Designing an antibody Fv against a ParE toxin

An exposed phenylalanine is the landmark of this site, with side chains from both antibody chains gathered around its ring. It belongs to the toxin ParE1/3/4 from Desulfovibrionaceae, on a largely helical surface where hydrophobic patches lie among glutamates and glutamines. All the structures and effects on binding described here are computed predictions, and none has been measured at the bench.

The target sequence: MAKVVLSPEAIEDILSIHQYILERDGFAQAEAILQRLENKVYSLEKLSLRGKFPDELLDFGNSKIREIQEAPWRIFYYPEKDTIFVLAVLDGRRSMADLLLERLME

The starting Fv: VH: QVQLQQSGPEDVKPGASVKISCKASGYSITDSRLYWNWVKQSPGKGLEWLAHIDSSGITNYNPSLKSRATLTVDKSSSTVYLELRSLTSEDSSVYYCARAKRGIFYYVIDYWGQGTTVTVSS VL: DIVMTQTPSSLPVSLGDQASISCRSSQSLKYSPSYFRLEWYLQKPGQSPKLLIYKASNRFSGVPDRFSGSGSGTDFTLKISRVEAEDLGIYYCFQSDEAPFTFGAGTKLELK

The predicted pose of the binder on its target:
Amino acid sequence: MAKVVLSPEAIEDILSIHQYILERDGFAQAEAILQRLENKVYSLEKLSLRGKFPDELLDFGNSKIREIQEAPWRIFYYPEKDTIFVLAVLDGRRSMADLLLERLME
Amino acid sequence: QVQLQQSGPEDVKPGASVKISCKASGYSITDSRLYWNWVKQSPGKGLEWLAHIDSSGITNYNPSLKSRATLTVDKSSSTVYLELRSLTSEDSSVYYCARAKRGIFYYVIDYWGQGTTVTVSS
Amino acid sequence: DIVMTQTPSSLPVSLGDQASISCRSSQSLKYSPSYFRLEWYLQKPGQSPKLLIYKASNRFSGVPDRFSGSGSGTDFTLKISRVEAEDLGIYYCFQSDEAPFTFGAGTKLELK
């Protein structure tokens, strides 16, 4: 059974999404989005190898970072032994290669 | 150190309005995902969550208030206000302001004011 | 609205007893497997409420380890392993999963 660990940066990503939705759509919608993201992140405990490798990392030889989606957001993670490390939760409309590689080095 | 100081007791007549203040000190009201909550405690009825407001002014109200309440925040004075209108004897209670801190896995009320007693009597 | 049902309403104890307070929600609280947005508060006589437990089982800073929370879904429990005089008061469970947020009716922990 894999354990999911969110990086401090991934936690901040989720809280920023919550704040954005809160300001745009109100508290109820922000809470609903938070629940959807949490459920999707948690699903990695059982289904972590089903995530694809991000297209923007193909040119960098990535064999580690995978993604799953809760549209429009992309959840980036990598498995390590019994642990799933969540690196980022980001809006899928932007290239994220530099950000992902920087967070991985940390 | 975080402190919440509420305005003093109110004795009012039915149909009146009251505006309770809650002044925050010991942190920046604009820094984090903080929510200002109001909680009512009636004799014999325990605690009732009334509403909250964040630093951006986004509010969420318990429907039990029947649109009789307005929360506002004044960033310059670090003060949050609850205005409660059209008071009846059922509004006689202690009203607490309380700070909640939001994380992705929790919404915790970590600091409470001392309470403000409102008495509605004819 | 999520209704939070606490039992018992009054819990008489002797100092040193183990105490157990139950809280049941009218619907399953949404969660990951590791946590629930359920909190426990203690209100001592003449004081404002204070946070004891969050995420159903995490003790807040400064709360003694004789307090423990457990449970999942709709059923949650607060236990006090050895009641001390400073533990007397009214305990409230609170759900922060869905607005309007709601408290249980309270459990008064009191001396026999």

Numbering is sequential along each chain, without an antibody scheme. Binder residues are labelled heavy or light, and all others are the target's.

At the start, that phenylalanine, Phe27, is surrounded by heavy Tyr35, His52 and Asn60 and by light Ala99 and Phe101. CDR-H2 covers Gln19, Leu22 and Glu23, CDR-H3 lies over Leu6, Ile11, Ile14 and Leu15, and CDR-L1 follows Gln35, Glu38 and Tyr42. Salt bridges join heavy Arg33 to Glu12, heavy Arg102 to Glu31 and light Arg37 to Glu38. Each round is built on and compared with the best design so far, the reference.

Round 1 pairs heavy Phe105→Ser with light Ser34→Gly, and predicted binding is stronger. In CDR-H3, the phenylalanine rested against Leu6, whereas the serine hydrogen-bonds to Glu38, as light Ser32 now does too. Light position 34 has no lasting contact in either form. Supplying donors to the carboxylate may be worth more than the lost hydrophobic contact, though the swaps cannot be judged separately. Both go forward.

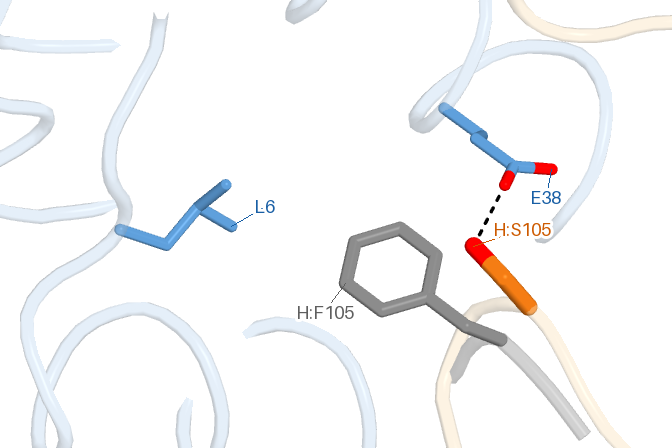
Heavy Phe105→Ser with Leu6 and Glu38, showing the old side chain in gray, the new one in orange and target residues in blue. Dashes in these pictures mark polar contacts in a single prediction; some don't hold up in repeat predictions, and the text doesn't count them.

In round 2, heavy Ile58→Val and light Tyr31→His make predicted binding stronger. The smaller valine still leans on Leu22 and Glu23. In CDR-L1, where tyrosine only grazed Gln35 and Asn39, histidine settles against Gln35 with hydrogen bonding that includes the backbone. Heavy Ser56 trades its hydrogen bond to Glu23 for simple packing, and light Lys30 leaves Gln35. The histidine looks the likelier contributor, but that is an inference, and both swaps join the reference.

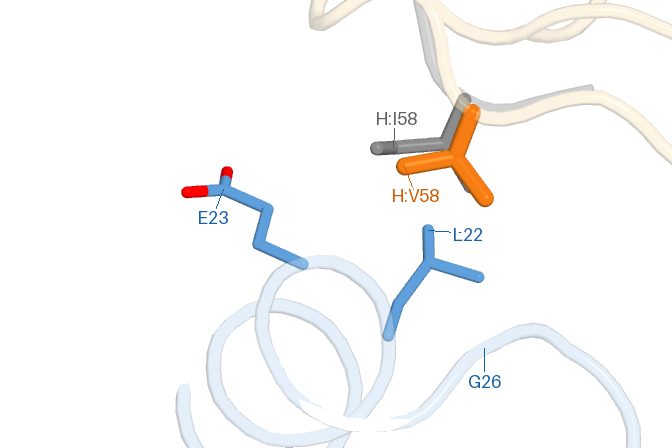
Heavy Ile58→Val beside target Leu22, Glu23 and Gly26.

Round 3 tries heavy Ile104→Leu with light Ala99→Gly, leaving predicted binding about the same. Leucine keeps Ile11, Ile14 and Glu38 but lets go of Leu15, and glycine in CDR-L3 lacks the methyl that touched Phe27. The bond from heavy Ser105 to Glu38 also goes. The contacts do not explain why these losses cost so little. Neither swap is kept.

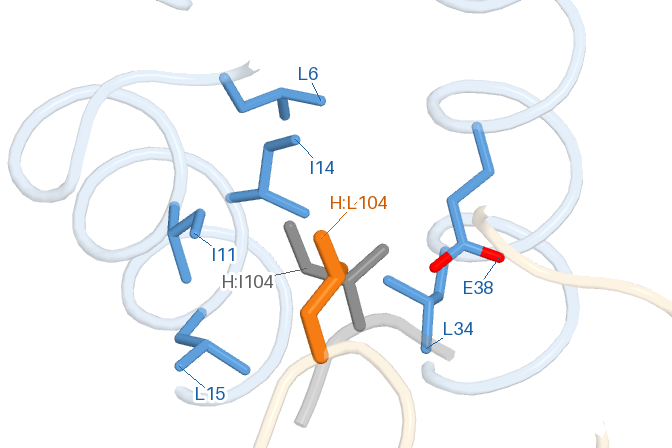
Heavy Ile104→Leu among target Ile11, Ile14, Leu15 and Glu38.

Light Pro33→Tyr comes alone in round 4, and predicted binding is essentially unchanged. The proline in the reference only brushes Tyr42 and Glu45, while the new ring lies against Tyr42. Light His31 meanwhile loses its packing on Gln35, so gain and loss within CDR-L1 may cancel. The proline stays.

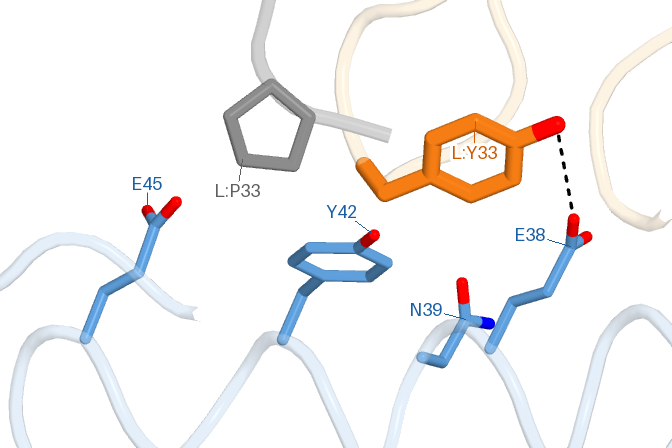
Light Pro33→Tyr with target Glu38, Asn39, Tyr42 and Glu45.

With heavy Val58→Arg and heavy Arg102→Leu in round 5, predicted binding is much weaker. Heavy Arg102 paired its charge with Glu31 and lay along Leu15 and Leu34; leucine does neither and meets His18. The new arginine in CDR-H2 keeps the valine's partners and bonds to the Leu22 backbone, but heavy Asp54 loses Gln19 and Leu22. The missing salt bridge, crowding in CDR-H2 or both could be responsible, and the pair is dropped.

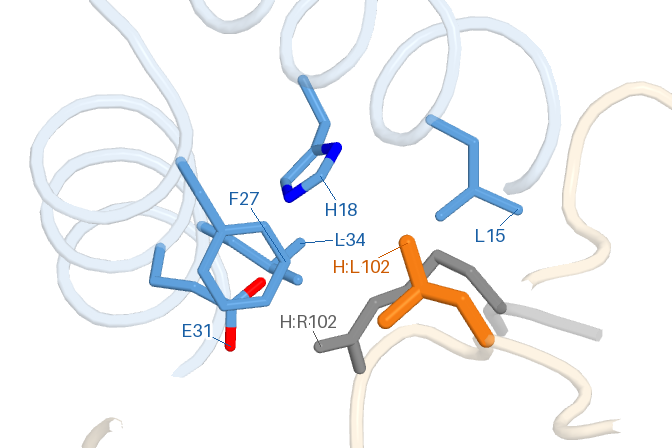
Heavy Arg102→Leu with target Leu15, His18, Glu31 and Leu34.

Round 6 brings heavy Arg33→Met and heavy Gly103→Tyr, giving much weaker predicted binding. Methionine in CDR-H1 preserves the contact with Leu15 but replaces neither the salt bridge to Glu12 nor the hydrogen bond to Ser16. The glycine skimmed Leu15 and Leu34, and the tyrosine finds no stable partner. Losing the arginine's polar contacts is a plausible cause, although a bulky ring could also disturb CDR-H3. The reference stands.

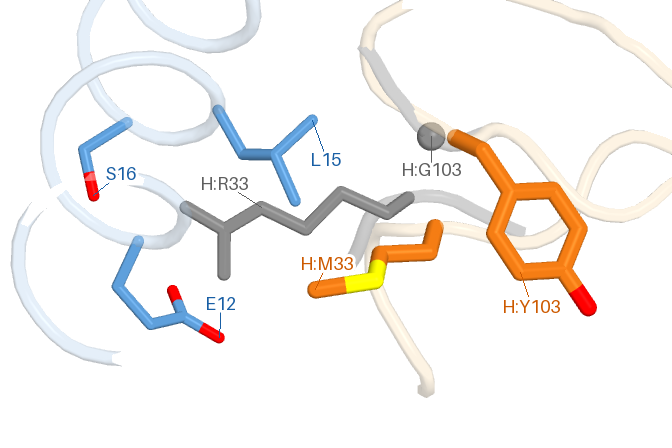
Heavy Arg33→Met and heavy Gly103→Tyr with target Glu12, Leu15 and Ser16.

Heavy Ser56→Arg and heavy Ile104→Val follow in round 7, where predicted binding is weaker. Valine retains all the isoleucine's partners. Where serine simply touched Glu23, arginine forms a salt bridge with it and bonds to the Gln19 backbone. However, heavy Asp54 comes away from Gln19 and Leu22, and heavy Tyr35 from Phe27, suggesting that the long side chain makes its contacts at its neighbours' expense. Both swaps are discarded.

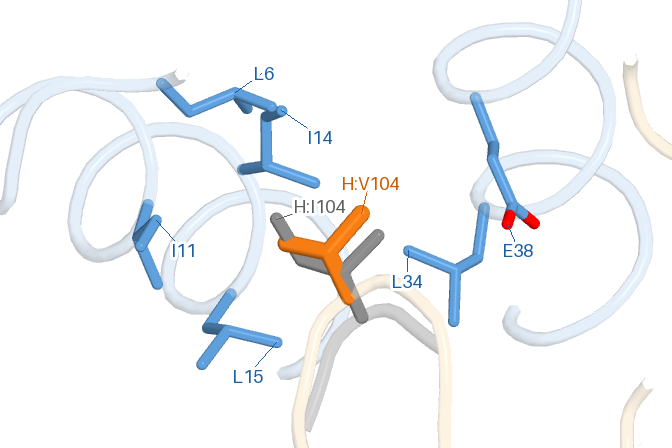
Heavy Ile104→Val among target Ile11, Ile14, Leu15 and Glu38.

Round 8 combines light His31→Val with light Pro33→Tyr, and predicted binding holds about level. Valine gives up the histidine's hold on Gln35, which light Lys30 now touches again. The tyrosine reaches further than proline, resting on Tyr42 and Glu45 and hydrogen-bonding to the latter. CDR-L1 seems able to exchange one attachment for another, and the reference is unchanged.

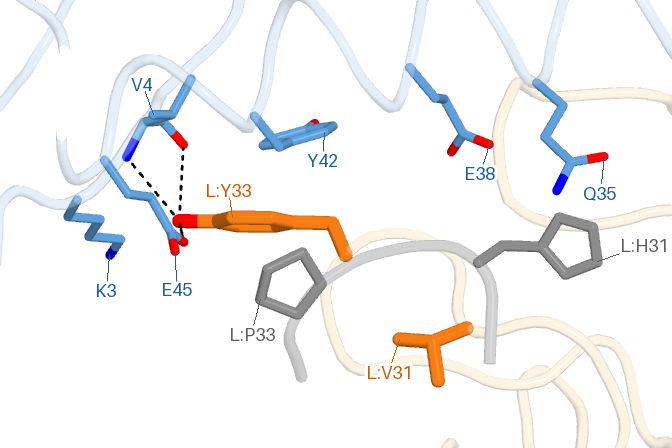
Light Pro33→Tyr and light His31→Val with target Gln35, Glu38, Tyr42 and Glu45.

In round 9, heavy His52→Leu and light Tyr35→Thr make no real difference to predicted binding. Leucine sits against Phe27 as histidine did, so this contact probably needs no ring. Threonine loses only the tyrosine's glancing touch on Tyr42. Neither is carried forward.

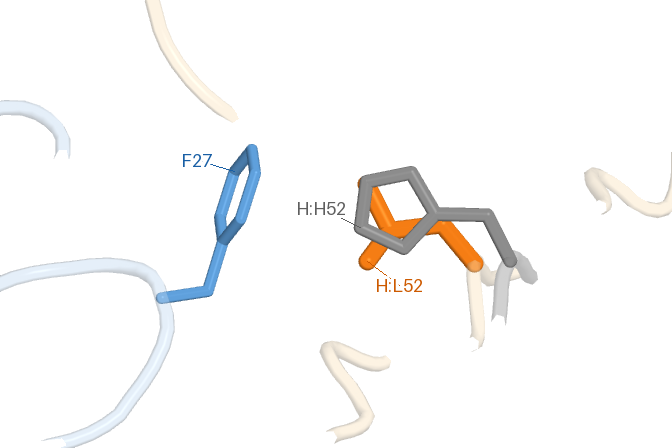
Heavy His52→Leu next to target Phe27.

Round 10 introduces heavy Ser56→Tyr and light Ala99→Val, and predicted binding comes out weaker. The tyrosine lies on Gln19, whereas serine touched Glu23, and valine keeps the alanine's contact with Phe27. Further off, heavy Arg102 shifts from Leu34 to His18, heavy Asp54 loses Leu22 and heavy Ser105 loses Glu38. Added bulk at either position may alter how the Fv sits. The pair is set aside.

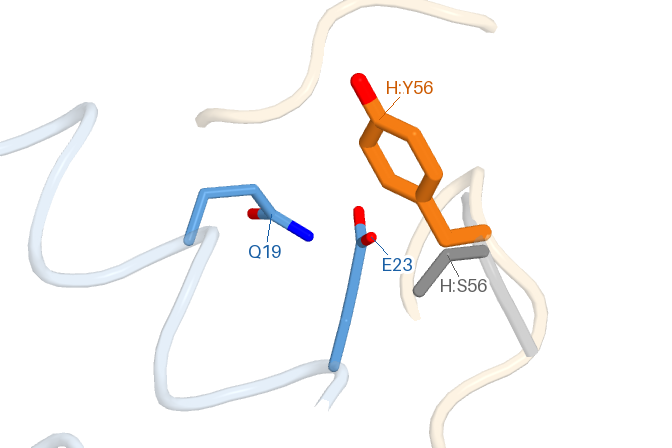
Heavy Ser56→Tyr with target Gln19 and Glu23.

Round 11 makes the single swap heavy Ser105→His, and predicted binding is stronger. The serine's hydrogen bond to Glu38 gives way to one from histidine to Tyr42, while heavy Arg102 slips off Leu34. Here the gain belongs to one swap, perhaps because the imidazole stays polar while reaching a partner that serine does not. This design becomes the reference.

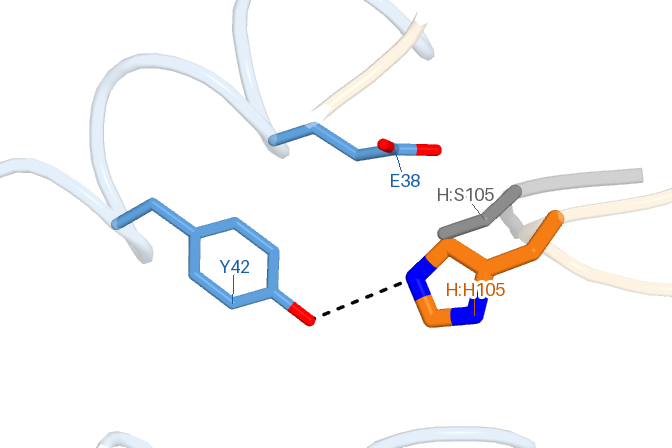
Heavy Ser105→His with target Glu38 and Tyr42.

After heavy Tyr35→Phe and light Arg37→His in round 12, predicted binding is about the same. Phenylalanine covers Leu22 and Phe27 as tyrosine did, so the hydroxyl appears dispensable. Light Arg37, by now paired with Glu31, is replaced by a histidine with no persistent contact. A new touch from heavy Tyr107 on Phe27, and heavy Asp54 parting from the like-charged Glu23, may offset the lost salt bridge. Neither swap is adopted.

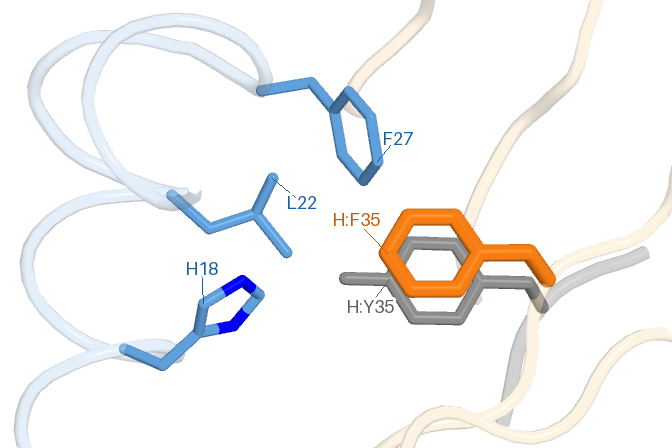
Heavy Tyr35→Phe with target His18, Leu22 and Phe27.

Round 13 puts light Tyr35→Pro together with light Arg37→His, and the result is weaker predicted binding. The Glu31 salt bridge goes again, along with the tyrosine's faint contact with Tyr42. Light His31 also loses Glu38 and its backbone hydrogen bond with Gln35. Since the histidine swap was tolerated in other company, proline may be reshaping CDR-L1, though it is not tested alone. The reference is retained.

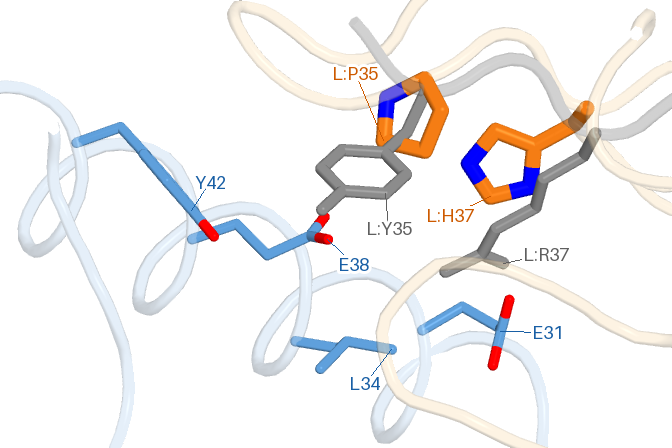
Light Arg37→His and light Tyr35→Pro with target Glu31, Leu34, Glu38 and Tyr42.

Heavy Ser32→Asn, in round 14, leaves predicted binding much as it was. Neither side chain engages the target consistently from this spot in CDR-H1, which fits a neutral result. The serine remains.

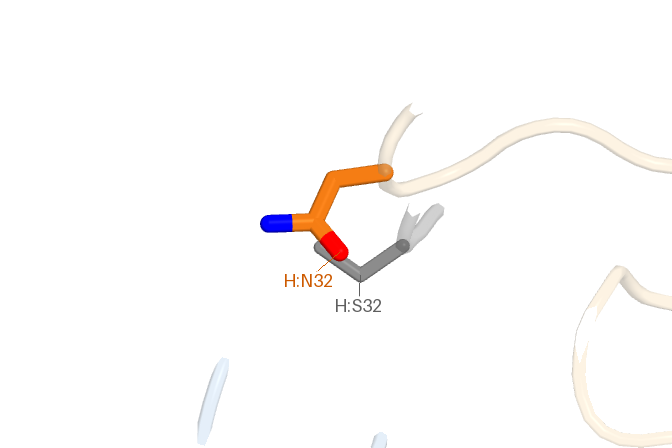
Heavy Ser32→Asn, with no target residue near enough to be drawn.

Round 15 tests heavy Ser56→Gln with heavy Val58→Trp, and predicted binding is much weaker. Glutamine only skims Gln19 and Glu23, where serine sat against the latter. Tryptophan exchanges the valine's contact with Leu22 for Glu23, bonding to its backbone. Heavy Asp54 also loses Leu22, and light His31 its packing on Glu38. CDR-H2 probably cannot lie as closely with this much bulk, and both swaps are rejected.

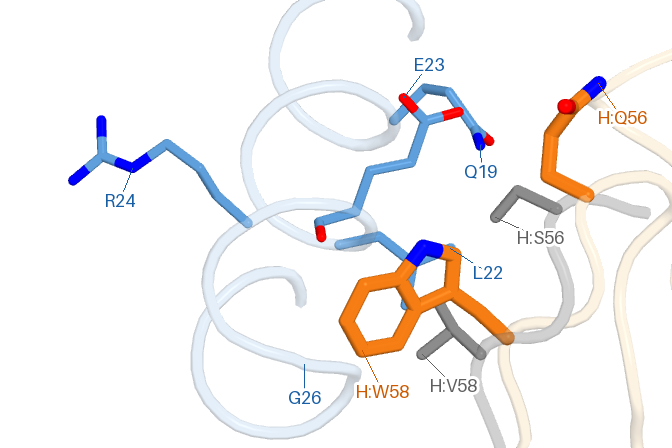
Heavy Val58→Trp and heavy Ser56→Gln with target Gln19, Leu22 and Glu23.

The best design overall is that of round 11, which carries heavy Ile58→Val, heavy Phe105→His, light Tyr31→His and light Ser34→Gly. Its predicted binding is much stronger than that of the start, with moderate confidence in the modelled interface.

The final Fv: VH: QVQLQQSGPEDVKPGASVKISCKASGYSITDSRLYWNWVKQSPGKGLEWLAHIDSSGVTNYNPSLKSRATLTVDKSSSTVYLELRSLTSEDSSVYYCARAKRGIHYYVIDYWGQGTTVTVSS VL: DIVMTQTPSSLPVSLGDQASISCRSSQSLKHSPGYFRLEWYLQKPGQSPKLLIYKASNRFSGVPDRFSGSGSGTDFTLKISRVEAEDLGIYYCFQSDEAPFTFGAGTKLELK

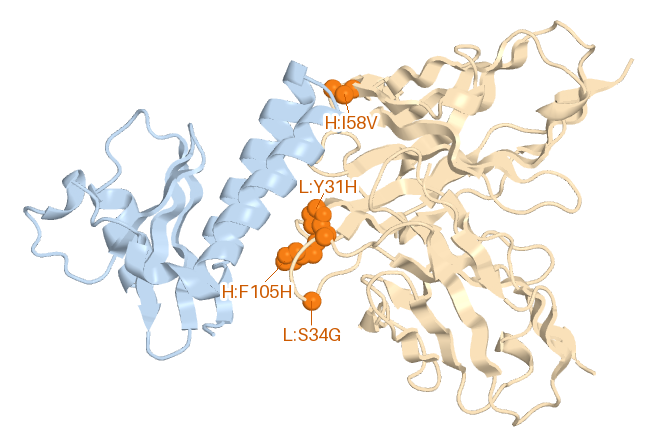
The whole final complex, with the target in pale blue, the binder in pale orange and the side chains that differ from the start as orange spheres.

The predictions favor a binder that covers this target's hydrophobic patches and meets the polar residues around them. That means arginines at heavy 33 and 102, facing Glu12 and Glu31 while lying on Leu15, and an aliphatic side chain at heavy 104 over Ile11 and Ile14. Phe27 takes a ring at heavy 35 and light 101, with some latitude at heavy 52. Along Gln35, Glu38 and Tyr42, the preference is for compact hydrogen-bonding groups: histidine at heavy 105, the only gain isolated by a single swap, alongside light His31 and Ser32.

The predictions also favor keeping heavy 56 and 58 small, since every design with a long or bulky replacement there fares worse, even when it adds a salt bridge or hydrogen bond. The other things to avoid, likewise on the evidence of paired swaps, are hydrophobic replacements for the heavy arginines, a large ring at heavy 103 and proline at light 35.